Scientist: Which surface does this antibody Fv cover on its target, an HPr family phosphocarrier protein from Paenibacillus?

Target: MIRQTVVVPFEEGMHIRPANDLVQITAKFQSDIQFEREDEAADGKSVMEIMLLGAEHGNEILVTVDGEDEQAAMDAVKNFFQSKDGQT

Starting design: VH: EVQLVESGGGLVQPGGSLRLSCAASGFEDERGRMHWVRQAPGKGLEWVAVILMHSGVNAYADSVKGRFTISADTSKNTAYLQMNSLRAEDTAVYYCARREGRKTKQVFYWGQGTLVTVSS VL: DIQMTQSPSSLSASVGDRVTITCRASQDRSNRFAWYQQKPGKAPKLLIYSASKLSSGVPSRFSGSGSGTDFTLTISSLQPEDFATYYCQQYDISRLTFGQGTKVEIK

Co-folded model of the target and the binder:
């Protein structure tokens, strides 16, 4: 199990478009993926739950990944949040 | 100091409509989420819907999906529940509940409820 | 969909008794779990949040324990004002799921 913090880089927050893009990445992994903010926990493979997290630009999200491919999954999630800097 | 006030309950015939309101005051975080929870007479608590006040992102219990619509007016710090195609089993006290959303606290504040009676 | 199995559905007890109410979630909830007290005609009152944390103004005779799927509310010495219905509740990001309730009655 790996836990790391990421920061939302999107000006409009975790809306439908970035949430959808993120899930297309996370759904490929066997590991369980969870995003936490303000004591709410979202299934990292559910677009609706990620949107309900209500995360805005600059908010911190705790990412928890647990499974056989957890390092690869965490690396992909971190890259997603880093590579989206400056988009829209 | 924190208050949630429900209104709009009443007696309605099956197939009818009602609109409930939940006005919030005294909350530090204007970007909270609002829940509706109902309780049929002599029964337990049933979650109905949630809305993020700012974005309008929402979700519903299966029992009301397609019949109820949750909405928000952030300028009035008020959430609404539009209830259509009402059935006898929708008879309940309807509570709104809101969590303090800026801190790691998971404390829910509840209104006093508004009674909806669906009867012919 | 997370199911909550609360037990017992009712119990009779005397003032001073130790009361234990249990709740089981169908899936792991970690500590996203709460307990409520409700008296007739009143809104639910939060007792315990985050599985074990006492809400402000709640007497220390109330305690919560457990994590994952099995959770317990304990009243160490029942008082006259504690006769009420108690609900367990899980919360995830979208929904609140409640147990069916436990009515605590005077013996």
């Amino acid at each position: 199990m790996i836990r790391q913090t990421v920061v939302v880089p999107f000006e409009e927050g975790m809306h439908i478009r970035p949430a959808n893009d993120l899930v297309q990445i996370t759904a490929k992994f066997q590991s369980d993926i969870q995003f936490e903010r303000e004591d709410e926990a979202a299934d990292g493979k559910s677009v609706m739950e990620i949107m309900l997290l209500g995360a805005e630009h600059g908010n911190e999200i705790l990412v928890t990944v647990d499974g056989e491919d957890e390092q690869a999954a965490m690396d992909a999630v971190k890259n997603f949040f880093q590579s989206k800097d400056g988009q829209t | 100091e924190v208050q949630l006030v429900e209104s709009g309950g009443g007696l309605v015939q099956p197939g009818g409509s009602l609109r409930l309101s939940c006005a919030a005051s005294g909350f530090e975080d204007e970007r909270g989420r609002m829940h509706w929870v109902r309780q049929a007479p002599g029964k337990g608590l049933e979650w109905v819907a949630v809305i993020l006040m700012h974005s309008g992102v929402n979700a519903y219990a299966d029992s009301v999906k397609g019949r109820f619509t949750i909405s928000a007016d952030t300028s009035k710090n008020t959430a609404y529940l539009q209830m259509n195609s009402l059935r006898a089993e929708d008879t309940a006290v309807y509570y709104c509940a809101r969590r303090e959303g800026r801190k790691t606290k998971q404390v829910f504040y509840w209104g006093q409820g508004t009674l909806v009676t669906v009867s012919s | 969909d997370i199911q909550m199995t609360q037990s017992p559905s009712s119990l009779s007890a005397s003032v001073g008794d130790r009361v234990t109410i249990t709740c089981r979630a169908s899936q792991d909830r970690s500590n996203r779990f709460a307990w409520y007290q409700q008296k007739p005609g009143k809104a639910p009152k939060l007792l315990i949040y985050s599985a074990s944390k006492l809400s402000s103004g709640v007497p220390s005779r109330f305690s919560g324990s457990g994590s994952g799927t099995d959770f317990t509310l304990t009243i160490s010495s029942l008082q006259p004002e504690d006769f009420a219905t108690y609900y367990c509740q899980q919360y995830d990001i979208s929904r609140l799921t409640f147990g069916q309730g436990t009515k605590v009655e005077i013996k």

Colleague: It covers an acidic stretch around Glu38, Asp39 and Glu40, and a neighboring helix bearing Met51, Leu52 and Leu53. Every structure and outcome here is computed, with nothing measured in an assay. Numbering is sequential along each chain. Binder residues are marked heavy or light, and the rest are the target's.

Scientist: How does light I93F affect affinity?

Colleague: Predicted affinity falls sharply. Light Ile93, in CDR-L3, nestles against Glu40, Ala41, Ala42, Glu49, Leu52 and Leu53. With phenylalanine, no reliable binding arrangement emerges. The rigid ring is probably too big for that niche, so we keep isoleucine.

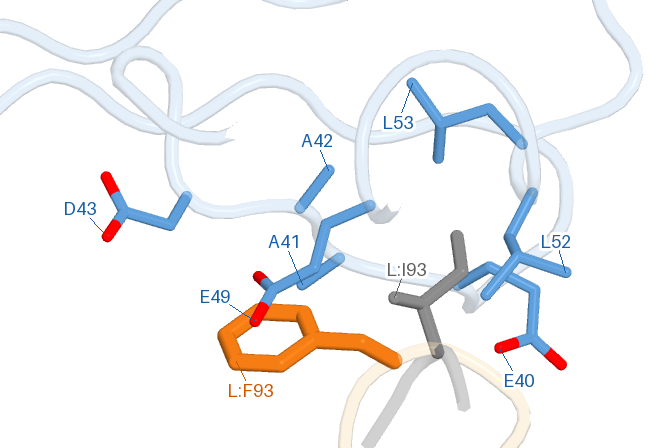
Light I93F near target Glu40, Ala41, Leu52 and Leu53, with the old side chain gray, the new one orange and target residues blue. In every panel, a dashed line is a polar contact in that particular model; the text goes by what most predictions agree on, which may be fewer bonds.

Scientist: Does heavy L52R hold the target more tightly?

Colleague: Seemingly not; its predicted grip stays similar. Heavy Leu52, in CDR-H2, rests on the target's Leu52. Arginine keeps that contact and hydrogen-bonds to the Gly54 backbone, but brings its positive charge near Arg37. These effects may cancel, and leucine stays.

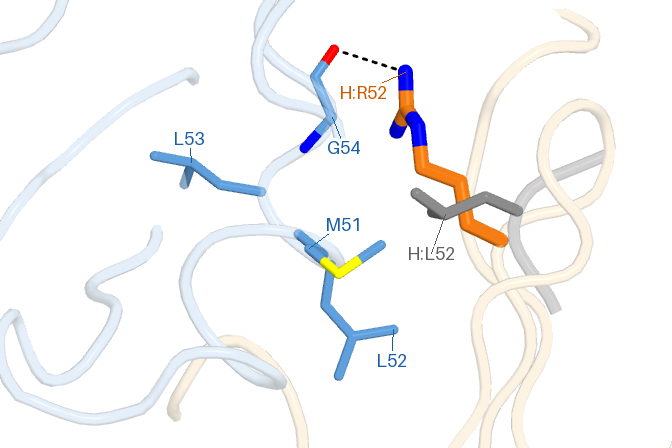
Heavy L52R beside target Met51, Leu52, Leu53 and Gly54.

Scientist: Does heavy R99G bind more tightly than the best design so far?

Colleague: No, predicted binding is weaker. Heavy Arg99, in CDR-H3, lies against Glu40 and forms a salt bridge with it. Glycine can do neither, and the binder's placement becomes uncertain. The charge pair looks like an anchor, and we retain it.

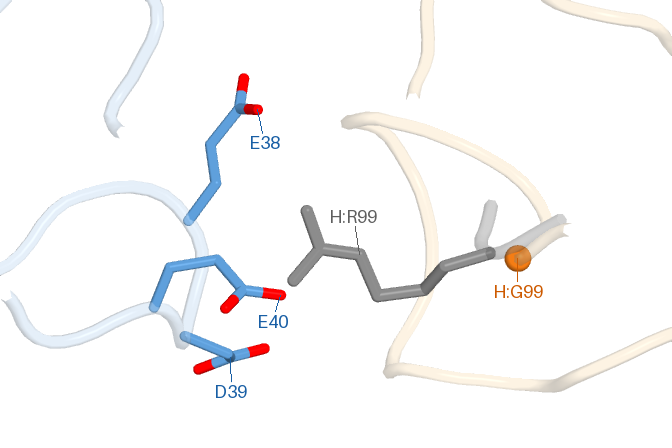
Heavy R99G with target Glu38, Asp39 and Glu40.

Scientist: True or false: light Y91H costs some binding.

Colleague: False; it gains predicted binding and becomes the best design so far. Light Tyr91, in CDR-L3, has no consistent target contact. Histidine grazes Asp39 and Glu40, while heavy Arg99 gains a hydrogen bond to the Glu38 backbone. The smaller polar ring may let the acidic loop settle closer.

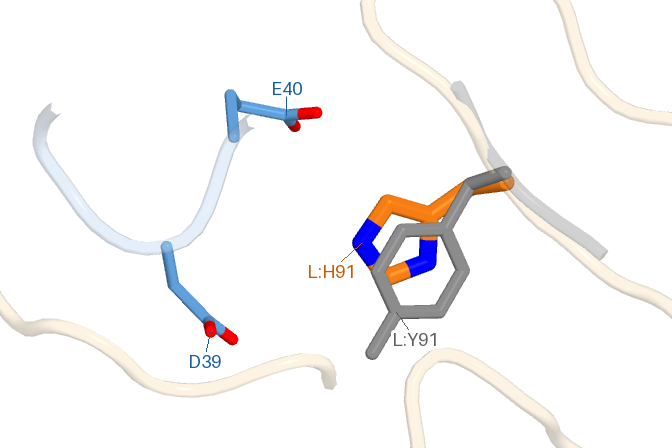
Light Y91H next to target Asp39 and Glu40.

Scientist: What does light D92A do to affinity?

Colleague: Nothing discernible in the prediction. Aspartate and alanine both just brush Glu40. Hydrogen bonds appear from light His91 to Glu40 and from light Ser94 to Glu49, without a net benefit. The aspartate seems dispensable, though it stays.

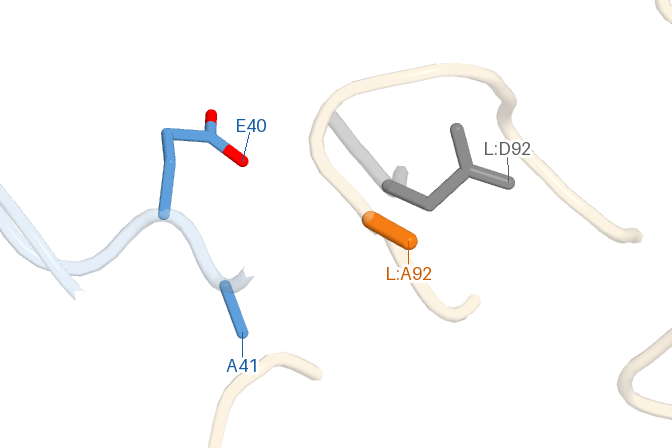
Light D92A near target Glu40 and Ala41.

Scientist: Is the grip tighter with heavy N58H?

Colleague: Apparently not; the modelled grip is similar. Heavy Asn58, in CDR-H2, skims Met48 and Leu52, and histidine skims only Met48. The position seems too peripheral to matter much, so asparagine remains.

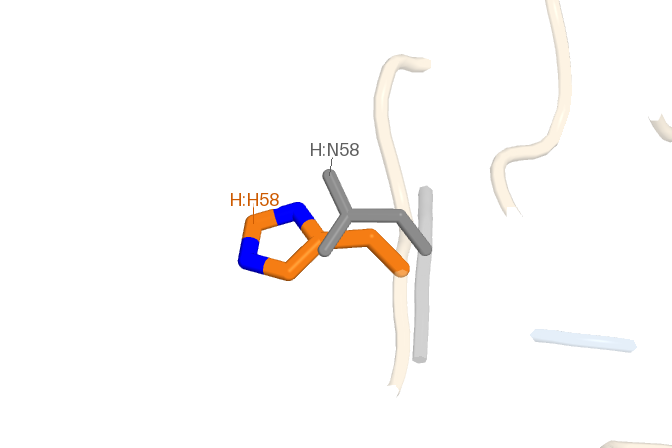
Heavy N58H, with no target residue close enough to be drawn.

Scientist: Does heavy R31L outdo the best design so far?

Colleague: No, predicted binding is essentially unchanged. Heavy Arg31, in CDR-H1, forms a salt bridge with Glu56, whereas leucine finds no lasting partner. That bridge may be worth little, or new contacts, such as light Arg32 against Ala41, may compensate. We keep arginine.

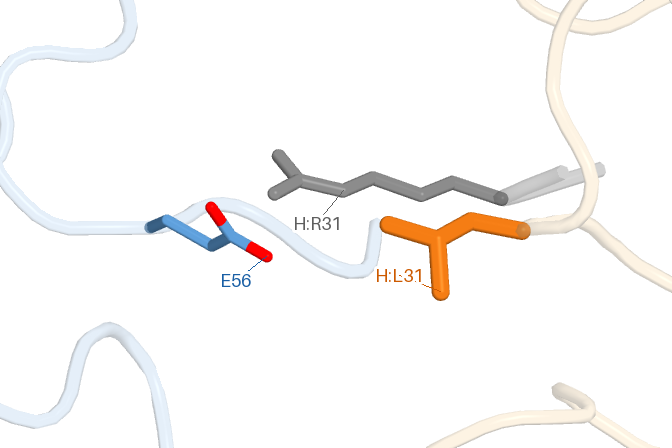
Heavy R31L and target Glu56.

Scientist: True or false: heavy G101Y sacrifices some binding.

Colleague: False; predicted binding improves, and we carry it forward. Heavy Gly101, in CDR-H3, makes no steady contact. Tyrosine lies against Glu38 and Glu40 and hydrogen-bonds to Glu40. It plausibly fills unused space with a side chain that can both pack and donate a hydrogen bond.

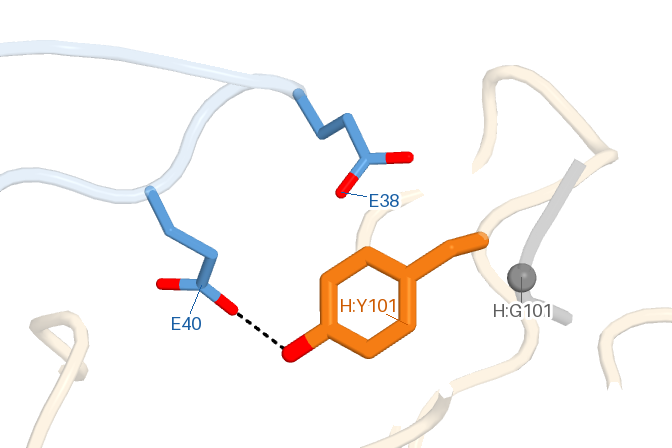
Heavy G101Y beside target Glu38 and Glu40.

Scientist: How do heavy Q106T and light S94A together affect affinity?

Colleague: Predicted affinity increases, and both are kept. In CDR-H3, heavy Gln106 rests against Asp39, and threonine hydrogen-bonds to it instead. In CDR-L3, light Ser94 contacts Glu49, while alanine only grazes Leu52. Heavy Tyr101 and light Arg32 also gain contacts with Asp39, though heavy Arg99 loses a salt bridge to it. A better fit around Asp39 may help, but neither substitution can be credited alone.

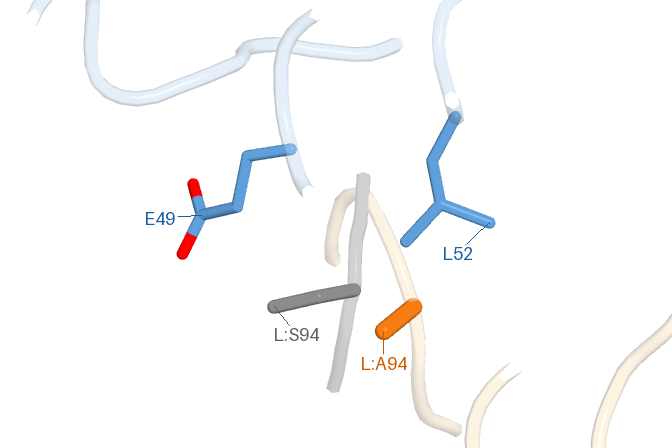
Light S94A near target Glu49 and Leu52.

Scientist: Does heavy D29S hold on more tightly?

Colleague: Seemingly not; its predicted grip loosens, so aspartate stays. Heavy Asp29, in CDR-H1, sits near the similarly charged Glu38, and serine has no stable contact. Removing repulsion should help, yet light Arg32 and light His91 lose bonds to Asp39. The local contacts don't explain that.

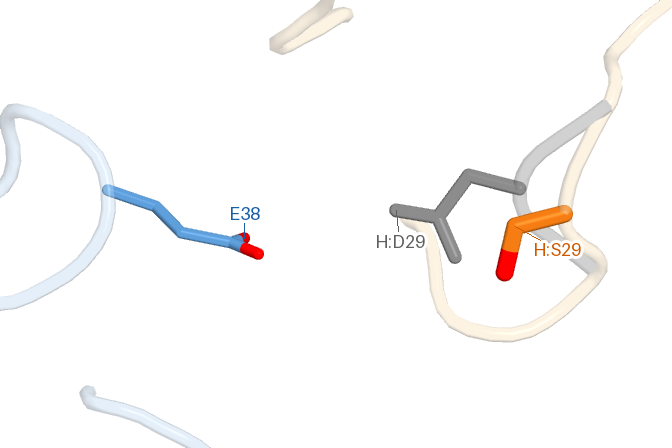
Heavy D29S and target Glu38.

Scientist: With heavy R33K and heavy N58A, is binding tighter than in the best design so far?

Colleague: No, it is predicted to be about the same, and neither is kept. Heavy Arg33, in CDR-H1, touches Glu40 and hydrogen-bonds to the Leu52 backbone. Lysine preserves that bond and forms a salt bridge with Glu40, so it seems a fair substitute. Heavy Ala58 only brushes Met48. Elsewhere, light Ile93 loses contact with Ala41 and Ala42, perhaps offsetting any gain.

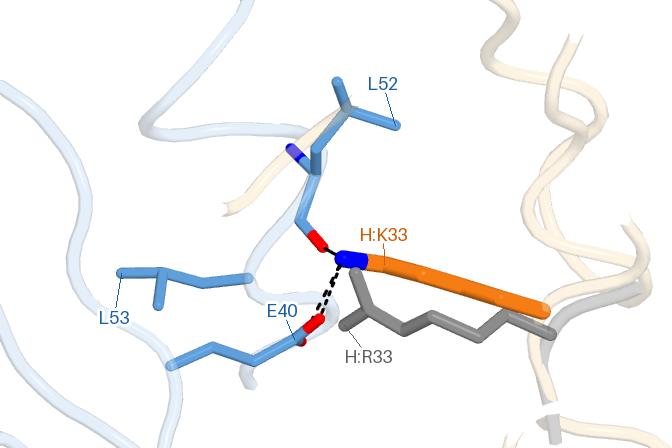
Heavy R33K with target Glu40, Leu52 and Leu53.

Scientist: True or false: light S30K gives up some binding.

Colleague: False; it gains in the prediction and becomes the best design so far. Light Ser30, in CDR-L1, has no regular partner. The longer lysine reaches Glu36 to form a salt bridge, and the light Ile93 backbone gains a hydrogen bond to Glu40. These apparently outweigh the lysine's closeness to positively charged Arg3.

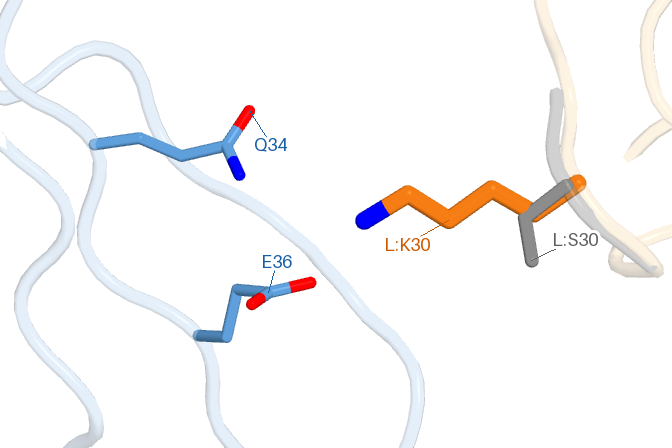
Light S30K near target Gln34 and Glu36.

Scientist: What is the effect of light D92F on affinity?

Colleague: Predicted affinity decreases, so aspartate remains. Light Asp92 just brushes Glu40. Phenylalanine also skims Ala41 and Glu49 without packing firmly, and light Arg32 loses its salt bridge to Asp39. Since alanine is tolerated here, the ring's bulk is a likelier cause than the missing charge.

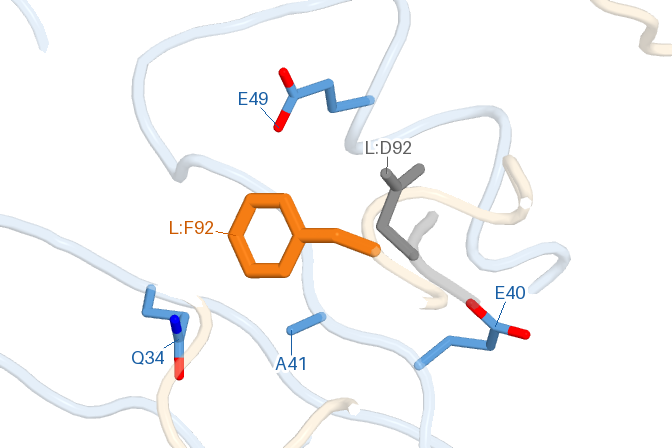
Light D92F among target Gln34, Glu40, Ala41 and Glu49.

Scientist: Does heavy R33I tighten the hold?

Colleague: Seemingly not; the predicted hold is far looser, and arginine stays. Isoleucine touches Leu52 but cannot replace arginine's hydrogen bond to its backbone. The binder shifts, heavy Val57 leaves Met51 and Leu52 for Met48, and heavy Arg99 loses its bond to Glu38. Given the lysine design, this position appears to need a long, positive hydrogen-bond donor.

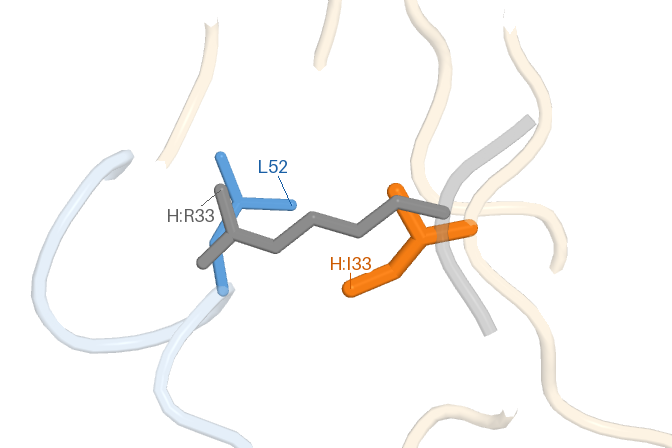
Heavy R33I at target Leu52, with the old binder laid onto the new pose.

Scientist: Does heavy N58Q bind more tightly than the best design so far?

Colleague: No, computed binding is essentially unchanged. Glutamine grazes Met48 and gives up asparagine's faint contact with Leu52. As with histidine, little seems to depend on this edge position, and asparagine stays.

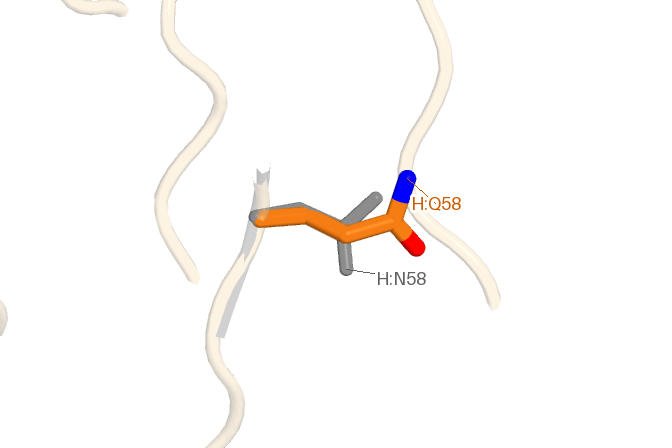
Heavy N58Q, with no target residue near enough to appear.

Scientist: Which design is best overall?

Colleague: The one combining heavy G101Y and Q106T with light S30K, Y91H and S94A. It is predicted to bind far better than the start, with a confidently modelled interface.

Final design: VH: EVQLVESGGGLVQPGGSLRLSCAASGFEDERGRMHWVRQAPGKGLEWVAVILMHSGVNAYADSVKGRFTISADTSKNTAYLQMNSLRAEDTAVYYCARREYRKTKTVFYWGQGTLVTVSS VL: DIQMTQSPSSLSASVGDRVTITCRASQDRKNRFAWYQQKPGKAPKLLIYSASKLSSGVPSRFSGSGSGTDFTLTISSLQPEDFATYYCQQHDIARLTFGQGTKVEIK

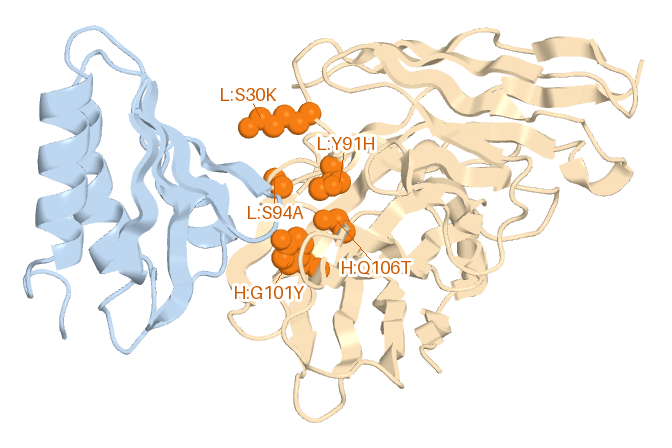
The final complex, with the target pale blue, the binder pale orange and side chains that differ from the start as orange spheres.

Scientist: What does this target want from a binder?

Colleague: The predictions favor positive charges and hydrogen-bond donors around its acidic residues. Heavy Arg99 pairs with Glu40, light Lys30 with Glu36, and light Arg32 with Glu36 and Asp39. Heavy Tyr101, heavy Thr106 and light His91 complete the fit around that loop. At the helix, they favor aliphatic packing from light Ile93 and heavy Val57, with arginine or lysine at heavy 33 bonding to the Leu52 backbone.

Heavy 31, 52 and 58 tolerate the replacements tried. The predictions argue against phenylalanine at light 92 or 93, glycine at heavy 99, isoleucine at heavy 33 and, despite the acidic surface, serine in place of heavy Asp29.